# Designing a minibinder against a DUF985 domain-containing protein

Target, a DUF985 domain-containing protein from Pseudomonadota: MGGHDGTARALIETLGLAPHPEGGWYRESWRADASPGERAGGTAIYFLLEAHQRSHWHRVDADEHWFWHGGAPLSLSIAAEHGPVQDRVLGGDILAGQRPQWLVPAHHWQAARPMGGWTLASCVVVPGFEFSGFALAPDGWSPGG

Starting binder: MDLEKIRNKLFEKLSPIITAIKVLEPLETGVGLFLPVEVYFKNKRGKYSSLNIMQLLEVDPETEEDINKAVEEIAKQIKSIVKEY

The two are predicted to dock like this:
């Protein structure tokens, strides 16, 4: 069970999170140093979904690792370009089969939803996130049609 | 919206702490209208870095007043985050 809505709002305020176009709230917390003109070796963000929010289908041109920190478990859906959707449960109940981290390989579609409350995670992108490599699927679209 | 005007106003407000800024094409989403902004700066360690901001806009800014408001909000967020790097 996730925490109540007051906790999510307090986390958003404390961490200085802002809306993300995929849904939810984020803030970049780290970006690796890089020479001018070179892509950073990695980036990290805080990412929070309130109970009613979703991370809508999107893909990134780099590997993205999700790290669950608290709240409700998170259903993370992953699909290769033409492959089936595979679901993973991010969460802290490891003995029940949840995992606190999962990798989404580059160019794979991904989406996420909290399972019963808000979820707080970190997302690390390697090489570092650039909006030029981000693609948001149209409303209502899903992999495999 | 006038992306060049927004870029120029942001650069003027931020030039002491940034080295360059790009304002990209707006993104309309189910969440709202977002303006992507990329900022280049020297961090606390003296190394070059960048920051990607996707700013949610309340309205598509067309009047000078709306543009100035958006510029103030974006600049405030950039200053806040750059201080931490």
């Amino acid at each position: 069970m996730g925490g109540h809505d007051g906790t999510a709002r307090a986390l958003i305020e404390t961490l200085g999170l802002a809306p993300h176009p995929e849904g939810g709230w984020y803030r970049e917390s780290w970006r690796a140093d890089a020479s001018p003109g070179e892509r950073a070796g990695g980036t990290a963000i805080y990412f929070l979904l309130e109970a009613h929010q979703r991370s809508h289908w999107h893909r990134v041109d780099a590997d993205e690792h999700w790290f669950w920190h608290g709240g409700a478990p998170l259903s993370l859906s992953i699909a290769a370009e033409h492959g089936p959707v595979q679901d993973r449960v991010l969460g802290g109940d490891i003995l029940a089969g949840q995992r606190p981290q999962w990798l989404v390989p580059a160019h794979h579609w991904q989406a996420a939803r909290p399972m019963g409350g808000w979820t707080l995670a970190s997302c690390v992108v390697v090489p570092g996130f650039e909006f030029s490599g981000f693609a948001l699927a149209p409303d209502g679209w899903s992999p495999g049609g | 919206m006038d992306l060049e005007k927004i870029r120029n106003k942001l650069f003027e407000k931020l030039s002491p702490i940034i080295t360059a800024i790009k304002v990209l094409e707006p993104l309309e989403t189910g969440v709202g209208l977002f303006l992507p902004v990329e900022v280049y700066f020297k961090n606390k360690r003296g190394k070059y870095s960048s920051l990607n901001i996707m700013q949610l806009l309340e309205v598509d800014p067309e009047t000078e007043e709306d543009i100035n408001k958006a510029v103030e909000e974006i600049a405030k967020q950039i200053k806040s985050i750059v201080k931490e790097y």

All structures here are modelled, and the binding outcomes are predictions drawn from them, not measurements.

## 1. Ser49Tyr

Problem: Say what Ser49Tyr in the starting binder, the first parent, does to the predicted interaction.

Solution: It loosens it, so the parent stays. Tyrosine, like serine, only grazes target Arg31. Binder Asn43 and Arg45 lose their bonds to target Asp33, which may outweigh the salt bridge binder Lys47 gains there.

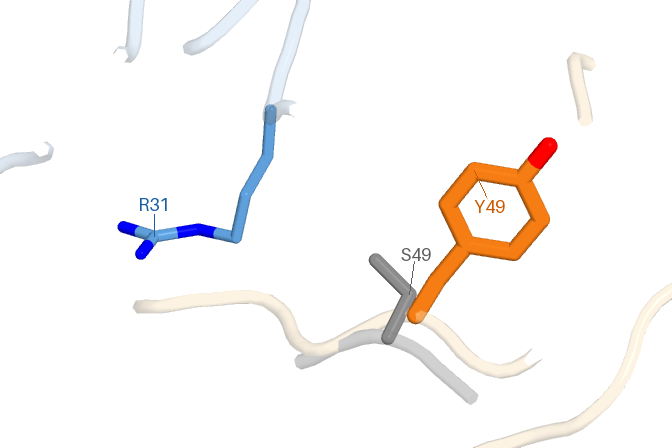
Ser49Tyr near target Arg31, with the old side chain gray, the new one orange and target residues blue. Throughout, dashed lines are the polar contacts of just the one model drawn; only those that persist from model to model count as bonds in the text.

## 2. Leu27Met

Problem: True or false: Leu27Met weakens predicted binding.

Solution: False; it barely shifts, and the parent stays. On the binder's second strand, methionine touches target Phe134 instead of Pro21, apparently an even trade of hydrophobic contacts.

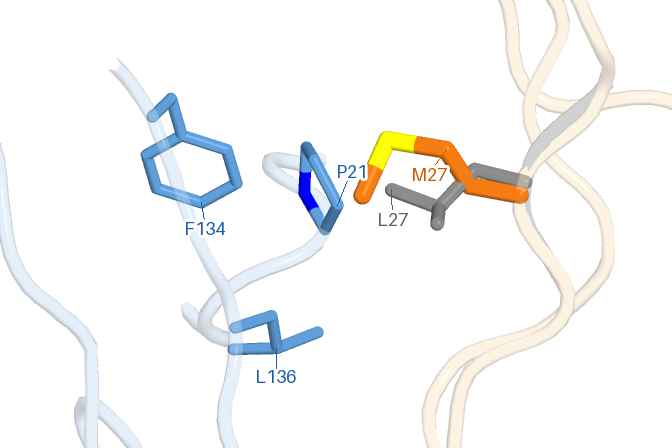
Leu27Met with target Pro21, Phe134 and Leu136.

## 3. Thr29Trp

Problem: Can the Thr29Trp candidate out-bind the parent in the model?

Solution: No, it falls short and is dropped. Tryptophan keeps threonine's contacts with target Pro21 and Leu136 and adds target His56, while binder Tyr85 loses a hydrogen bond to target Trp30. The local contacts do not explain the decline.

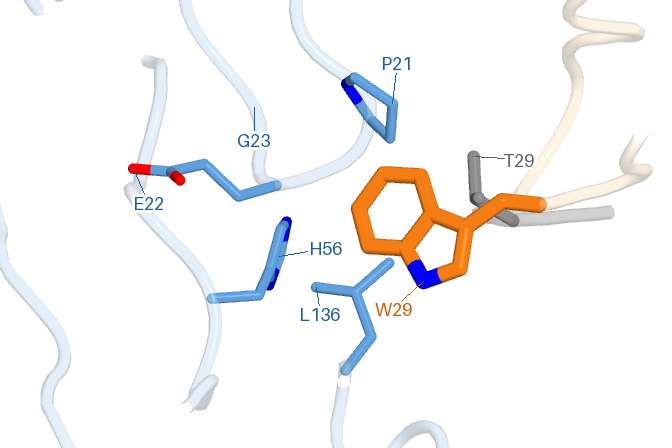
Thr29Trp with target Pro21, His56 and Leu136.

## 4. Asn52Ile and Met54Arg

Problem: Should I expect Asn52Ile with Met54Arg to boost binding?

Solution: No, expect a decline; the parent stays. On the binder's fourth strand, isoleucine gives up asparagine's hydrogen bond to the backbone of target Phe129. Arginine adds hydrogen bonds to target His20 and Tyr26 but loses methionine's contact with target Phe131. A charge among these rings may be costly, though neither change is tested alone.

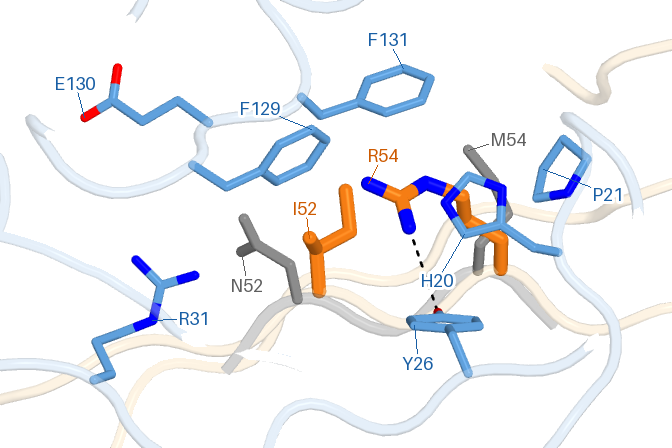
Asn52Ile and Met54Arg with target His20, Tyr26, Phe129 and Phe131.

## 5. Tyr85Arg

Problem: How is predicted binding affected by Tyr85Arg?

Solution: Positively, and this candidate becomes the parent. At the binder's C-terminus, tyrosine hydrogen-bonds to target Glu28 and Trp30 and rests against target Ser29 and Trp30. Arginine engages just that glutamate, keeping the bond to its backbone and forming a salt bridge. Pairing opposite charges probably outweighs the lost contacts.

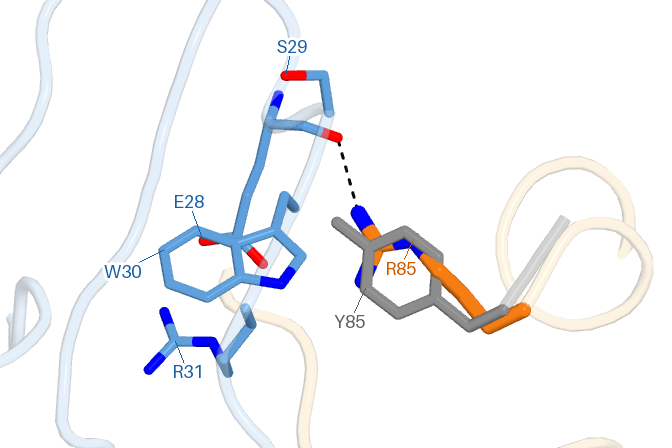
Tyr85Arg with target Glu28, Ser29 and Trp30.

## 6. Phe34Gln

Problem: Say what Phe34Gln does to the modelled interaction.

Solution: It loosens it greatly, so phenylalanine stays. From the binder's third strand, the ring covers target Pro19, His20 and Pro21. Glutamine offers only a hydrogen bond to the backbone of target Pro19, seemingly a poor substitute for broad packing.

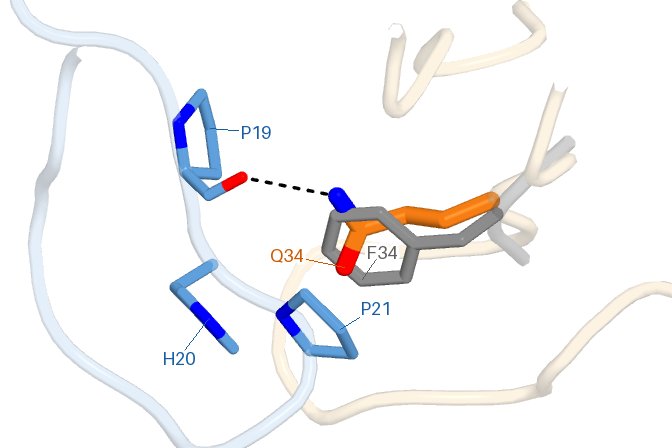
Phe34Gln with target Pro19, His20 and Pro21.

## 7. Phe34Ile

Problem: True or false: Phe34Ile makes the binder weaker in the prediction.

Solution: True, much weaker; the parent stays. Isoleucine retains target Pro21 but loses target Pro19 and His20, and binder Leu27 and Thr29 also lose touch with target Pro21. Hydrophobicity alone seems insufficient: prolines pack well against flat aromatic faces, which isoleucine lacks.

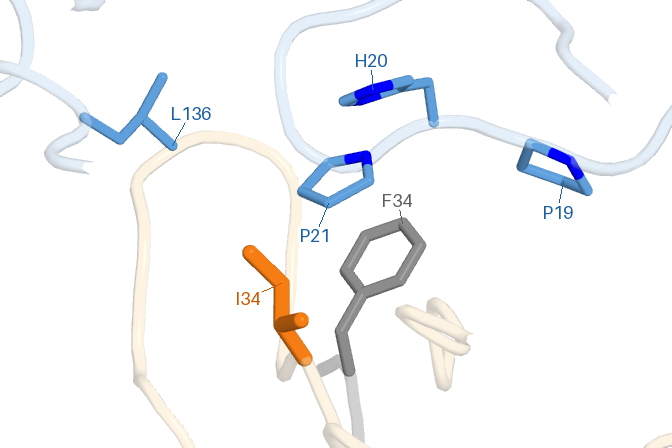
Phe34Ile with target Pro19, His20, Pro21 and Leu136.

## 8. Asn52Gln

Problem: Is the Asn52Gln candidate predicted to out-bind the parent?

Solution: No, it ties and is not kept. The longer amide moves its hydrogen bond from the backbone of target Phe129 to that of Phe131, and also touches target Glu130. One bond apparently replaces the other.

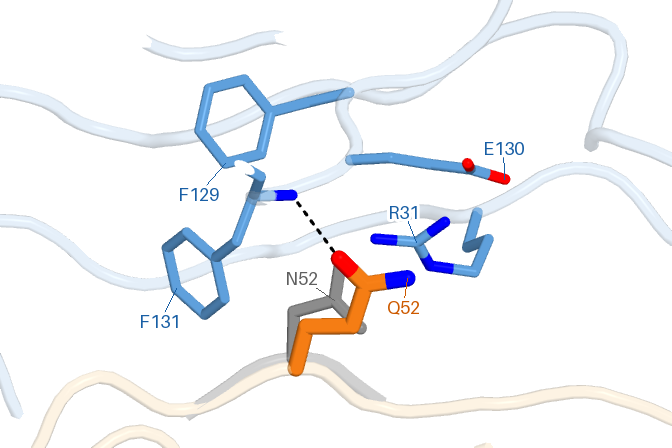
Asn52Gln with target Phe129, Glu130 and Phe131.

## 9. Leu27Phe and Met54Trp

Problem: Should I expect Leu27Phe with Met54Trp to boost binding?

Solution: Yes, a boost is predicted, and both changes enter the parent. Binder Phe27 meets target Pro21, as leucine does. Tryptophan keeps methionine's contacts with target Pro21 and Phe131 and its backbone hydrogen bond to target Tyr26, while adding target His20, Phe129 and Phe134. Filling this aromatic patch plausibly helps, but the gain belongs to the pair.

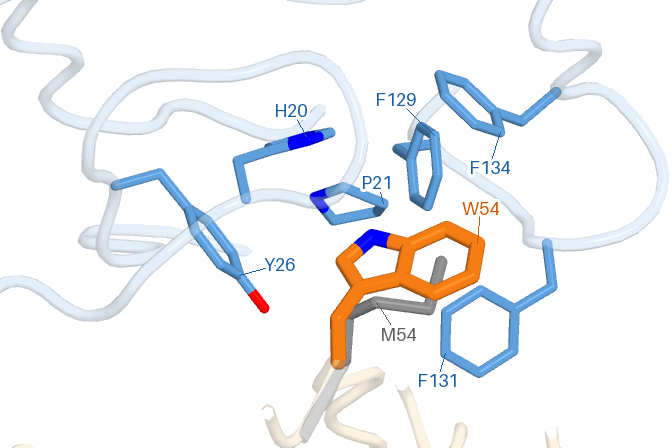
Met54Trp with target His20, Pro21, Tyr26, Phe129, Phe131 and Phe134.

## 10. Asn52Gln

Problem: With Trp54 now nearby in the binder, how is predicted binding affected by Asn52Gln?

Solution: It isn't, really, so asparagine stays. Here asparagine simply lies against target Phe131. Glutamine adds a hydrogen bond to that residue's backbone and contact with target Glu130, showing that extra contacts need not bring a gain.

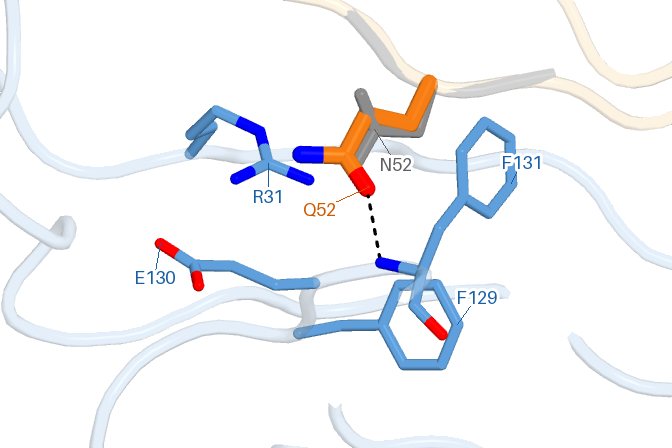
Asn52Gln with target Arg31, Phe129, Glu130 and Phe131.

## 11. Pro36Ile and Glu38Leu

Problem: Say what the binder changes Pro36Ile and Glu38Leu do to the predicted interaction.

Solution: They loosen it and are dropped. Both third-strand positions touch target Phe131 before and after, so the local contacts offer no explanation. Elsewhere, binder Ser80 loses its backbone hydrogen bond to target Arg27, which may contribute.

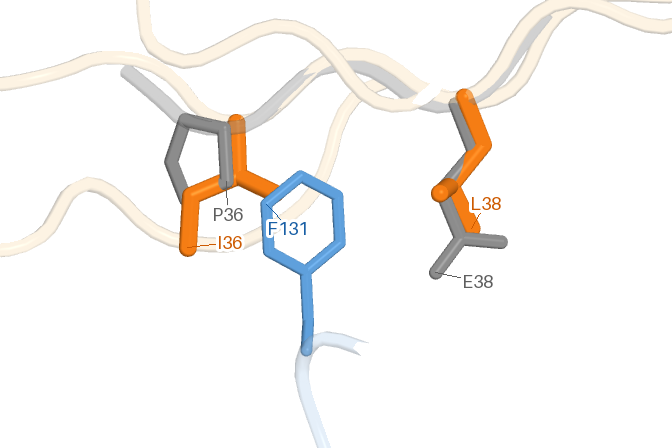
Pro36Ile and Glu38Leu with target Phe131.

## 12. Leu51Lys and Ile81Lys

Problem: True or false: Leu51Lys with Ile81Lys weakens computed binding.

Solution: True, by a large margin; the parent stays. Binder Leu51 sits against target Glu28, and binder Ile81 against target Arg27, whereas the lysines hardly reach the target. Binder Ser50 and Ser80 also lose hydrogen bonds to target Arg31 and Arg27, respectively. Lost packing and repulsion from these arginines are both plausible causes.

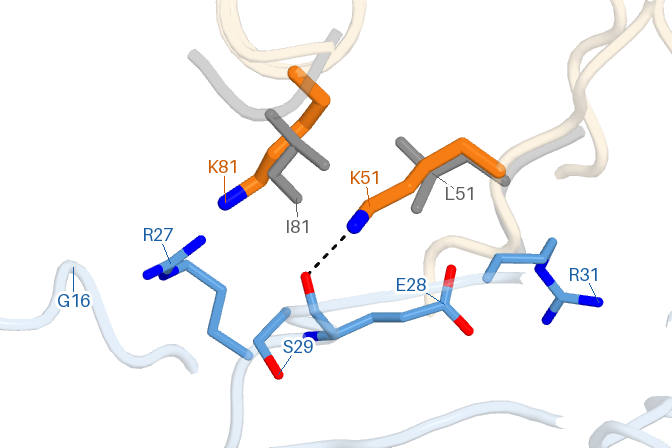
Leu51Lys and Ile81Lys with target Arg27, Glu28 and Arg31.

## 13. Gln77Arg

Problem: Can the Gln77Arg candidate out-bind the parent in the model?

Solution: Yes, it can, and it becomes the parent. On the binder's second helix, glutamine only brushes target Ala18. Arginine settles against it and hydrogen-bonds to target Tyr26, while binder Thr29 gains a hydrogen bond to the backbone of target Pro21. Arginine's longer reach probably helps.

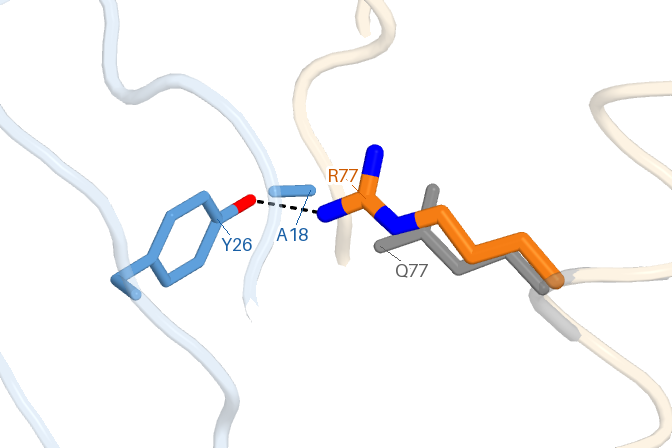
Gln77Arg with target Ala18 and Tyr26.

## 14. Leu51Tyr

Problem: Should I expect Leu51Tyr to boost binding?

Solution: No, expect a decline; leucine stays. Either side chain meets target Glu28, but with tyrosine, binder Arg77 loses target Ala18 and Tyr26, and binder Ser80 loses its backbone bond to target Arg27. The bulkier ring may disturb how that helix sits.

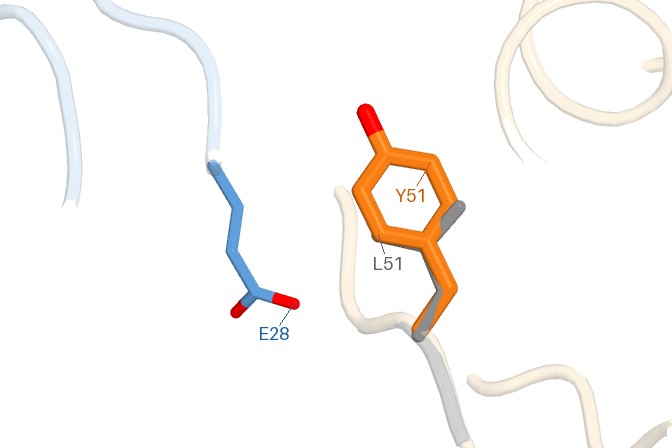
Leu51Tyr with target Glu28.

## 15. Phe27Leu and Asn52Met

Problem: How is predicted binding affected by Phe27Leu with Asn52Met?

Solution: Hardly at all, so the parent stays. Leucine still touches target Pro21, and methionine adds target Arg31 and Glu130 to asparagine's contacts, while binder Thr29 and Ser80 lose hydrogen bonds. The tie hints that binder Trp54 matters more than Phe27 in candidate 9, though methionine could be masking a loss.

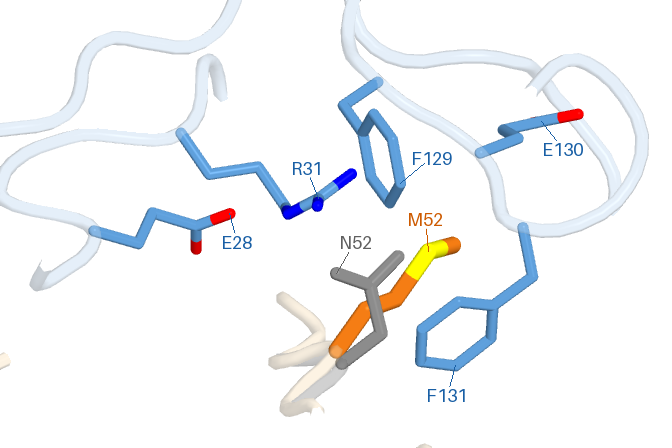
Asn52Met with target Arg31, Phe129, Glu130 and Phe131.

## 16. Phe34Trp

Problem: Say what Phe34Trp does to the predicted interaction.

Solution: Nothing notable; the interaction holds and the parent stays. Tryptophan covers target Pro19, His20 and Pro21 as phenylalanine does, although binder Thr29 loses its contacts. Set beside glutamine and isoleucine, this suggests that the aromatic face is what counts.

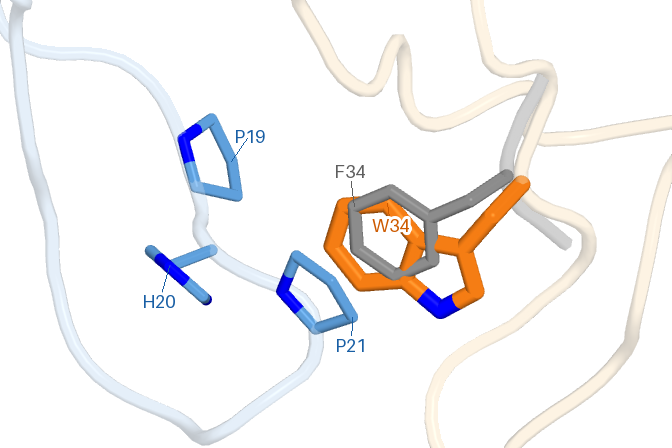
Phe34Trp with target Pro19, His20 and Pro21.

## What this target wants

The best design is candidate 13, carrying Leu27Phe, Met54Trp, Gln77Arg and Tyr85Arg. It is predicted to bind far better than the start, with a confidently modelled interface.

Final binder: MDLEKIRNKLFEKLSPIITAIKVLEPFETGVGLFLPVEVYFKNKRGKYSSLNIWQLLEVDPETEEDINKAVEEIAKRIKSIVKER

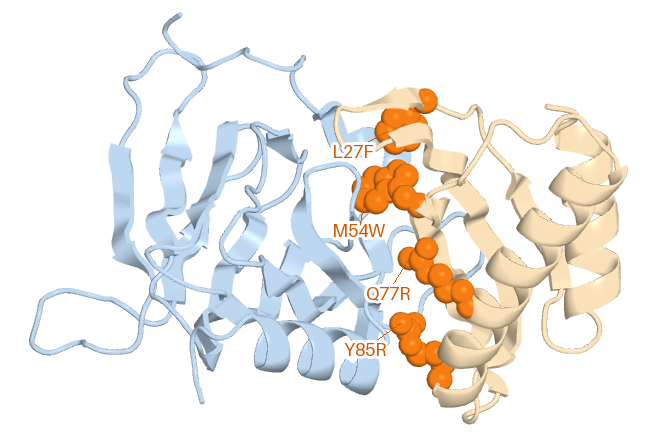
The final complex, with the target pale blue, the binder pale orange and side chains that differ from the start as orange spheres.

The predictions favor an aromatic ring at binder position 34, over target Pro19, His20 and Pro21. They also favor tryptophan at 54, tested alongside binder Phe27, against target Phe129, Phe131 and Phe134. Arginine suits binder position 85, where it pairs with target Glu28, and position 77, where it reaches target Ala18 and Tyr26. Binder Leu51 and Ile81 are best retained, while positions 27 and 52 appear more tolerant.

In the binder, the predictions most strongly disfavor losing the ring at 34 or placing lysines at both 51 and 81. They also argue against tryptophan at 29, tyrosine at 49 or 51, Asn52Ile with Met54Arg, and Pro36Ile with Glu38Leu.